# Mutating a minibinder against ADP-ribosylation/crystallin J1

The target is ADP-ribosylation/crystallin J1 from Spartinivicinus, possibly a single domain of it: MKTTALFRPIGPDQFEALKKLEFSQIPSHVFGQKFFYPQLHESFAKQIAKEWYLPKHGHAYVIRLEIACSYLEQFEVKRIGGPEHTEYRIPIEEKANFSRELVGKIEVIAEYQQDTIKQPFLFCRIGETTEAILSPAAGFQSHFQCLA

The starting design is a 65-residue minibinder: QFSYNLRRIRRESRSVLRQLRELGLTSKEEYVNFLIKKFGFKSESEARRVLRKASSVILYIIEHE

Predicted structure:
């Protein structure tokens, strides 16, 4: 049986749901409301994880799915940008079939975590410089909580 | 206008993504309407045409988030 790898970026809540399923199937809220869009290239999934999921949630993952090629033949491939920006379009009605056609467990192939060190006095507040550096333990709202 | 918006979105893509995150929108239509208003697109079709060349990540967000 010929198989292929597909990829998805996910956030921490989606990762916890995947863990509860013991990496055996895609959690419902990853599967979407109408379509599930697994990507053909890990580079695009990694880009989305780093550029959207990581800043949004502080943590991001890329998962790898191994699935039967013969099952995928019925579905549309959609290109969203350049040649590496391709994904399948799988109707939500196929969720049970998709889960049955998975080969092995879902694998986490990348994990990204936002740095926890902040420089809030540089970005968030107009104050005296001496005051700006006094309180690394004062919490991020004491003087300087803003985005750069 | 197409070339101007294309270069602007490419140059500002990180800032646009941050603005989309901060807005906390919950539908494709809301994301598209924000981008139309911000960049002066005349339609969703025009916005998508520019985004297809300017930023695959932004286009992914409005298609799937």
């Amino acid at each position: 049986m010929k198989t292929t790898a597909l990829f998805r970026p996910i956030g921490p809540d989606q990762f916890e749901a995947l863990k509860k399923l013991e990496f055996s199937q895609i959690p419902s809220h990853v599967f979407g409301q109408k379509f599930f869009y697994p990507q053909l290239h890990e580079s695009f999934a990694k880009q989305i994880a780093k550029e959207w999921y990581l800043p949004k949630h502080g943590h991001a993952y890329v998962i790898r799915l191994e699935i039967a090629c013969s099952y995928l033949e019925q579905f549309e491939v959609k290109r969203i940008g350049g040649p590496e920006h391709t994904e399948y379009r799988i109707p939500i009605e196929e969720k049970a079939n998709f889960s049955r056609e998975l080969v092995g467990k879902i694998e986490v192939i990348a994990e990204y975590q936002q740095d926890t060190i902040k420089q809030p006095f540089l970005f968030c507040r107009i104050g005296e410089t001496t005051e700006a550096i006094l309180s690394p333990a004062a919490g991020f709202q004491s003087h300087f909580q803003c985005l750069a | 206008q197409f070339s101007y918006n294309l270069r602007r979105i490419r140059r500002e893509s990180r800032s646009v993504l941050r603005q989309l995150r901060e807005l906390g929108l919950t539908s494709k239509e809301e994301y598209v309407n924000f981008l139309i208003k911000k960049f002066g697109f005349k339609s969703e079709s025009e916005a998508r045409r520019v985004l297809r060349k300017a930023s695959s990540v932004i286009l992914y967000i409005i298609e799937h988030e």

The site combines a helical stretch of the target, including F44, I48, E51, W52 and Y53, with loop residues such as Y37, I80 and H85 and strand residues such as E87. The binder meets it mainly with helices 1 and 4. Its L17, L20, R21 and I61 gather around the target's W52, while its Y60 lies against the target's F44, I48 and I80.

All structures and binding outcomes here are computed, not measured. Each mutant is built on the best design so far, the current lead, and compared with it.

## S to P at position 56

What does proline do in helix 4? This mutant is a better predicted binder and becomes the current lead. Serine touches the target's F44 and H85 and hydrogen-bonds to H85. Proline gives up that bond, keeps both neighbors and adds the target's G81. Nonpolar packing may suit this spot, and proline is often comfortable at the start of a helix.

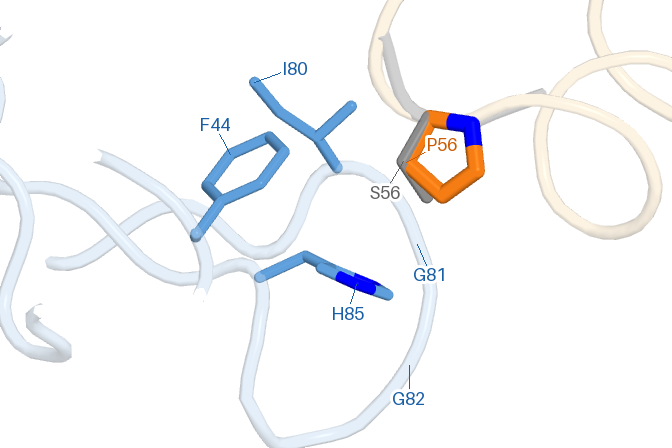
S to P at binder position 56 near the target's F44, G81 and H85, with the old side chain gray, the new one orange and target residues blue. Throughout, dashed lines are the polar contacts of just the one model drawn; some don't hold up in repeat predictions, and the text doesn't count them.

## P to V at position 56, E to R at position 65

How do valine and a reversed terminal charge fare together? Predicted binding is about the same, so the current lead stays. Valine keeps the target's F44 and H85, trading G81 for I80, which suggests another small nonpolar residue can serve. Arginine loses glutamate's contact with the target's W52 and its hydrogen bond to Y53, though the mutations could offset each other.

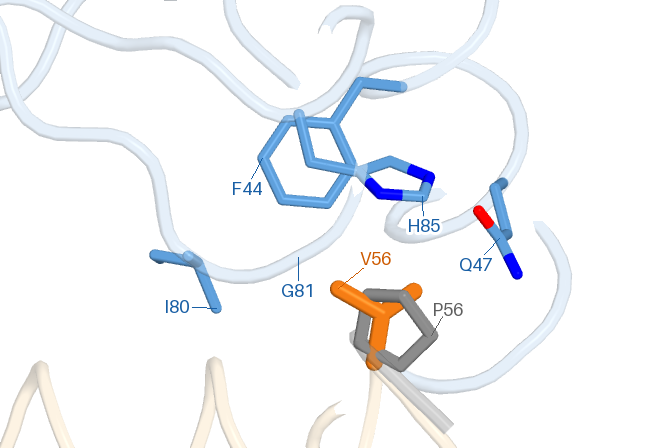
P to V at binder position 56, with the target's F44, I80, G81 and H85.

## L to I at position 17, Y to F at position 60

What follows from two conservative swaps? The result is a poorer predicted binder, and both are dropped. Without the hydroxyl, the binder's ring at 60 keeps the target's I48 but loses I80. Isoleucine adds the target's E51 to its W52 contact, while the binder's L20 slips off W52. Either loss could be responsible.

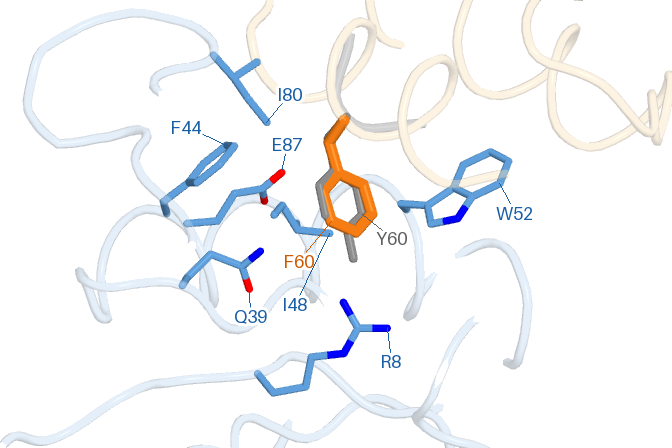
Y to F at binder position 60, with the target's F44, I48, W52 and I80.

## E to D at position 65

Does the length of the terminal acid matter? Predicted binding is essentially unchanged, and glutamate stays. The shorter aspartate loses the packing against the target's W52 and the hydrogen bond to Y53, so these seem to contribute little in this design.

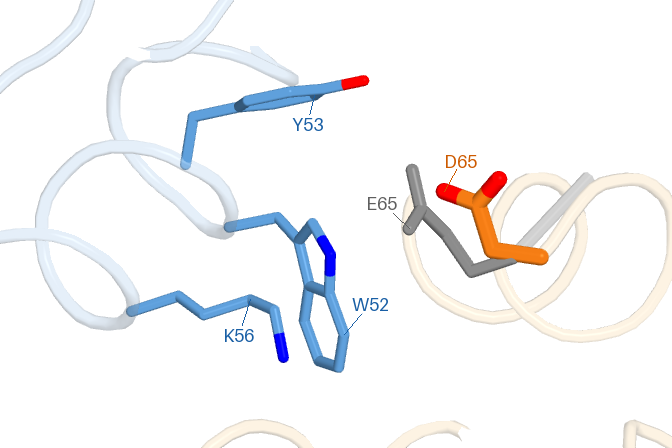
E to D at binder position 65, with the target's W52, Y53 and K56.

## R to K at position 52

What about exchanging positive residues in helix 3? The mutant is a comparable predicted binder and is not kept. Both side chains only graze the target's I80 and G81, leaving little to gain or lose.

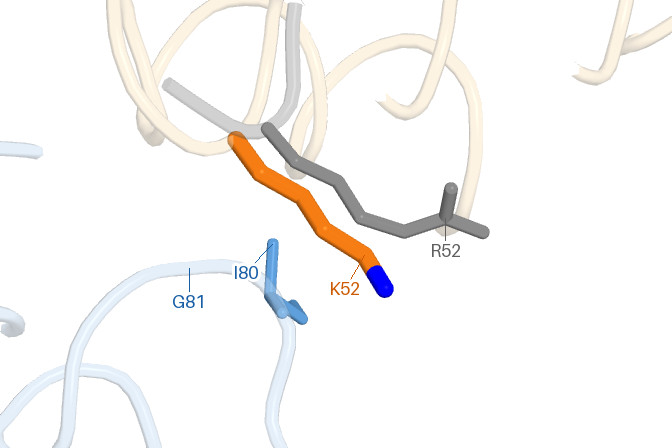
R to K at binder position 52, with the target's I80 and G81.

## L to Q at position 20, H to N at position 64

How does the interface take two amides? This is a poorer predicted binder, so it is set aside. Glutamine still touches the target's W52, but offers the ring a more polar partner than leucine. Asparagine keeps histidine's contact with the target's Y37 and hydrogen bond to E87, and adds a bond to K78. Meanwhile, the binder's R21 leaves the target's W52 and P55. Weaker packing around W52 is a plausible cause, though neither mutation is tested alone.

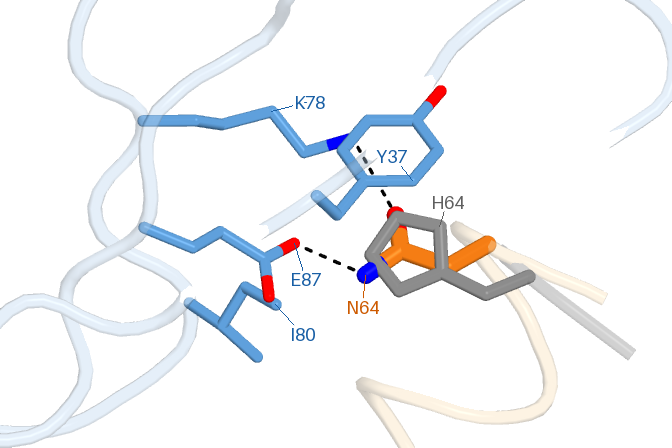
H to N at binder position 64, with the target's Y37, K78 and E87.

## R to F at position 21, I to H at position 61

What happens with two new rings beside the target's W52? The mutant is a far poorer predicted binder and is discarded. In the current lead, R21 spans the target's W52, P55 and K56, and I61 also rests on W52. The mutant cannot be placed reliably on the target, so crowding by either ring is only a guess.

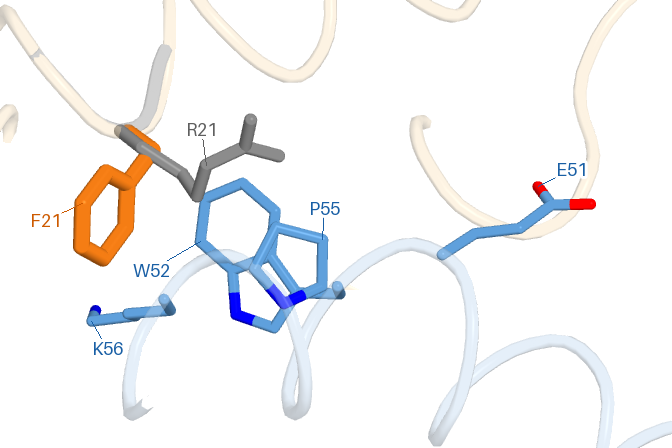
R to F at binder position 21, overlaid on the current lead's pose, with the target's W52, P55 and K56.

## L to R at position 17

What does a charge do here in helix 1? Predicted binding stays level, and leucine remains. Arginine leaves the target's W52 for E51, forming a salt bridge and a hydrogen bond to its backbone. The polar gains may roughly repay the lost packing.

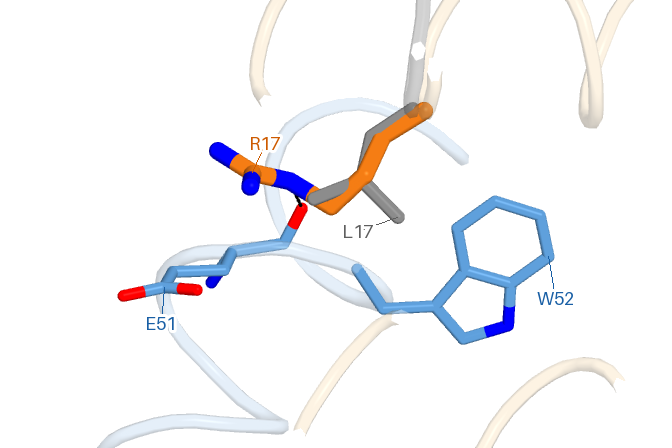
L to R at binder position 17, with the target's E51 and W52.

## S to R at position 13, I to V at position 61

And arginine a turn earlier, paired with a smaller residue at 61? Together they make a better predicted binder, the new current lead. Serine has no lasting target contact, whereas arginine forms a salt bridge with the target's E51, this time with the binder's L17 still in place. Valine stays on the target's W52. Elsewhere, the binder's V57 reaches the target's I48, its Y60 hydrogen-bonds to Y53, and its E65 pairs with K56.

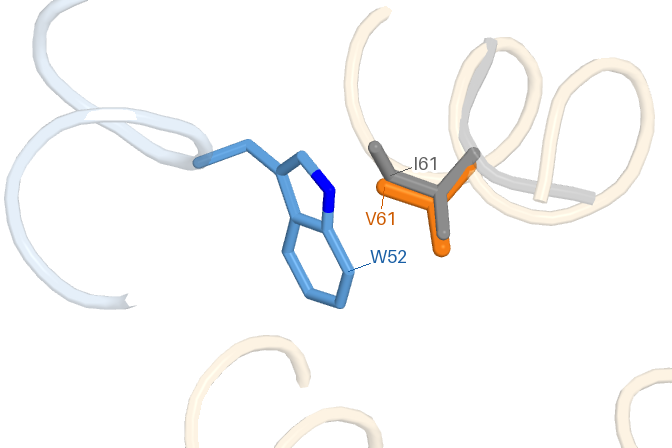
I to V at binder position 61, with the target's W52.

## Y to R at position 31

How does a swap in helix 2 play out? This mutant is a better predicted binder and takes over as the current lead. Neither tyrosine nor arginine holds a contact with the target, so the contacts do not explain the gain.

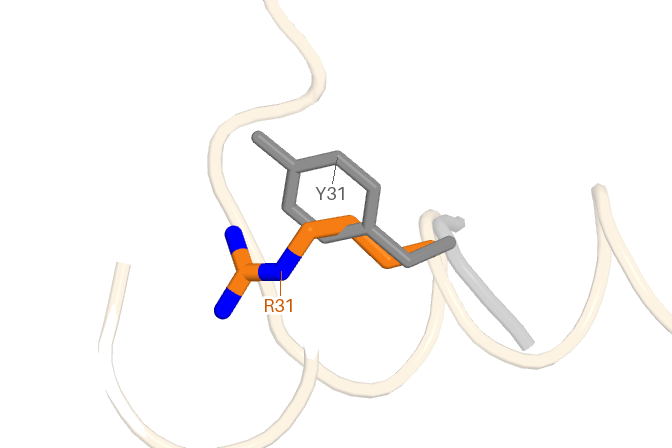
Y to R at binder position 31, with no target residue close enough to draw.

## S to A at position 55, L to I at position 59

What comes of two small mutations around the start of helix 4? Predicted binding hardly moves, and neither is kept. The binder's loop position 55 stays off the interface, and isoleucine meets the target's I80 just as leucine does.

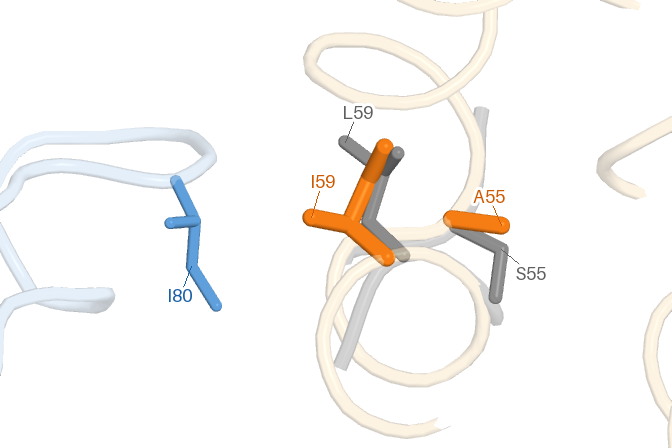
L to I at binder position 59 and S to A at position 55, with the target's I80.

## R to Y at position 48

Does an aromatic residue in helix 3 make a difference? It gives a similar predicted binder, so arginine stays. Neither side chain settles against the target.

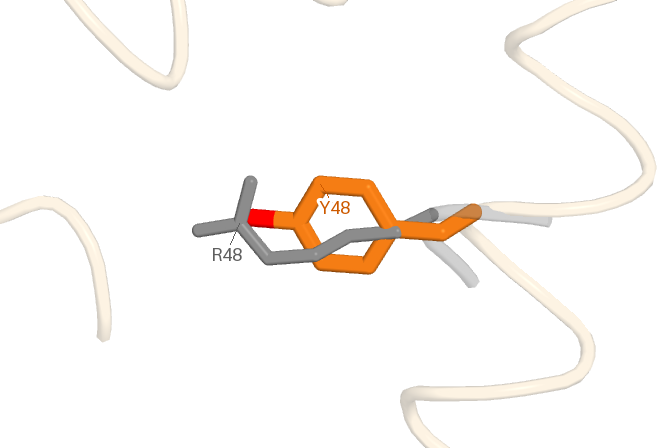
R to Y at binder position 48, with no target residue within drawing range.

## E to Q at position 30

What if helix 2 loses a negative charge? Predicted binding is much the same, and the current lead stands. Position 30 is off the interface either way, although the binder's Y60 picks up a hydrogen bond to the target's R8.

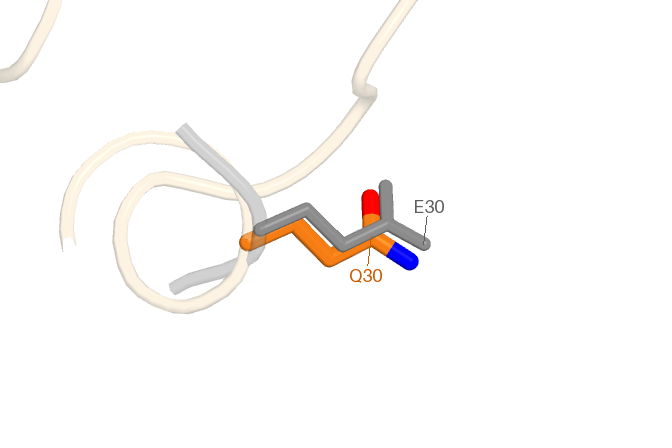
E to Q at binder position 30, with no target residue near enough to show.

## V to I at position 61

What does restoring isoleucine do? The mutant is an equivalent predicted binder, and valine is retained. Both residues sit on the target's W52, and the binder's Y60 gains contact with F44. Since this reversal makes little difference, R13 probably drove the earlier paired gain.

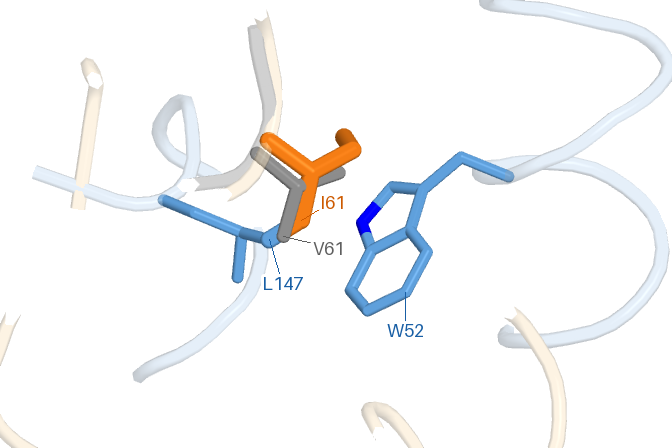
V to I at binder position 61, with the target's W52 and L147.

## L to V at position 17

How does a shorter nonpolar residue fare at 17? It yields a far poorer predicted binder and is dropped. Leucine now touches both E51 and W52 on the target, while valine reaches only W52. The binder's L20 also loses W52, as it did in the mutant with isoleucine at 17. Valine and isoleucine branch close to the backbone, unlike leucine and arginine, which may unsettle this helix's fit.

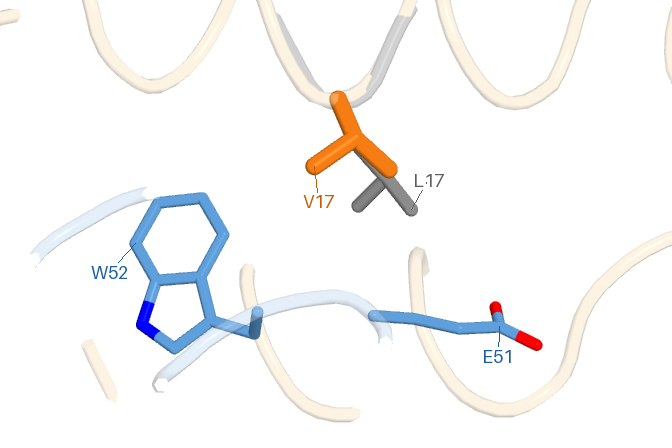
L to V at binder position 17, with the target's E51 and W52.

## L to F at position 20, E to Q at position 30

What does a ring at 20 do alongside glutamine at 30? The pair gives a better predicted binder and becomes the current lead. Phenylalanine keeps leucine's contact with the target's W52, offering a broader aromatic surface. The binder's Y60 gains the target's F44, and its E65 now packs against Y53. Glutamine remains off the interface and made little difference alone, so phenylalanine is the likelier cause.

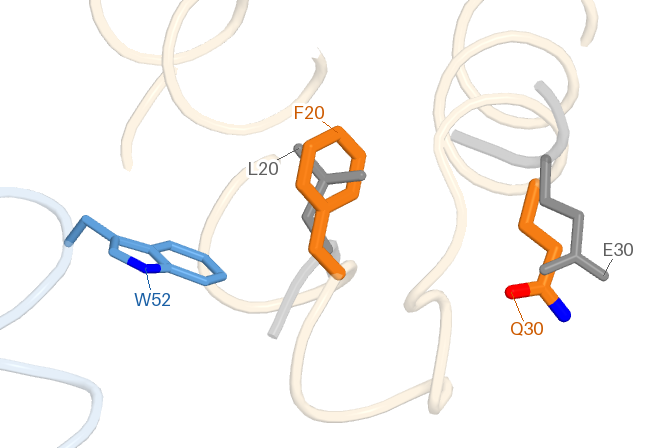
L to F at binder position 20 and E to Q at position 30, with the target's W52.

## Y to P at position 60, E to D at position 65

What about proline within helix 4 and a shorter terminal acid? This is a far poorer predicted binder, and the current lead stays. Y60 packs against the target's F44, I48 and I80 and hydrogen-bonds to R8, while E65 bonds to W52 and Y53. No reliable bound structure emerges for the mutant. Aspartate was tolerated in an earlier design, so suspicion falls on proline, which removes the aromatic ring and can kink a helix.

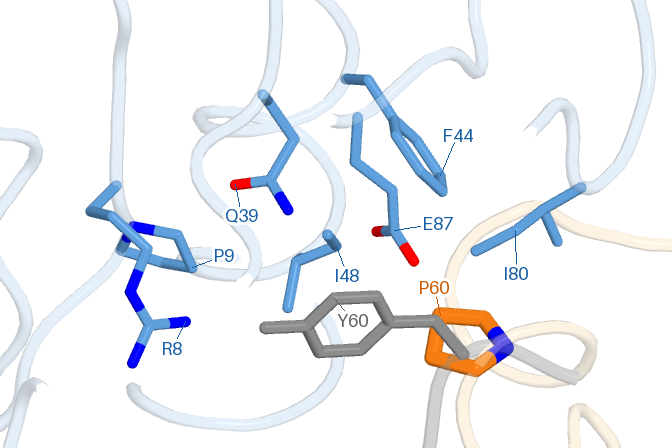
Y to P at binder position 60, overlaid on the current lead's pose, with the target's R8, F44, I48 and I80.

## The resulting design

The best design overall has this sequence: QFSYNLRRIRRERRSVLRQFRELGLTSKEQRVNFLIKKFGFKSESEARRVLRKASPVILYVIEHE

It carries R13, F20, Q30, R31, P56 and V61. It is a far better predicted binder than the start, with a confidently modelled interface.

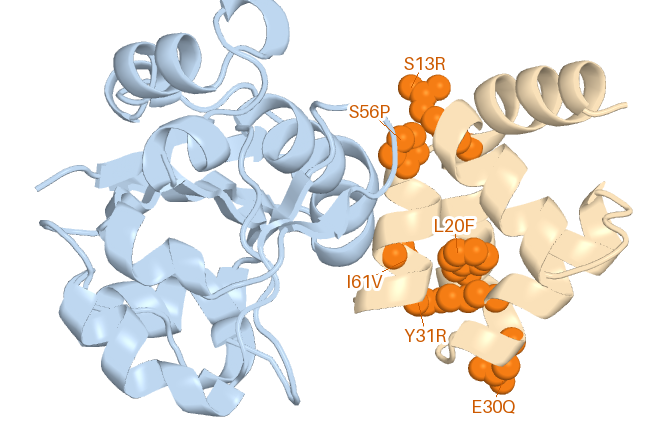
The whole final complex, with the target pale blue, the binder pale orange and side chains that differ from the start as orange spheres.

## What this target wants

The predictions favor surrounding the target's W52 with leucine at binder position 17, phenylalanine at 20, the long arginine at 21, and valine or isoleucine at 61. Arginine at 13 supplies a positive partner for the target's E51.

Along helix 4, they favor a small nonpolar residue such as proline at 56, against the target's F44 and H85, and tyrosine at 60, across F44, I48 and I80. The binder's V57, L59 and H64 complete this face, with H64 hydrogen-bonding to the target's E87. Position 65 appears more forgiving, and arginine at 31 helps for reasons the contacts leave open.

The clearest thing to avoid is valine at 17. Isoleucine at 17, glutamine at 20, phenylalanine at 21, phenylalanine or proline at 60, histidine at 61 and asparagine at 64 also appear in poorer predicted binders, but only in pairs, so their individual effects remain uncertain.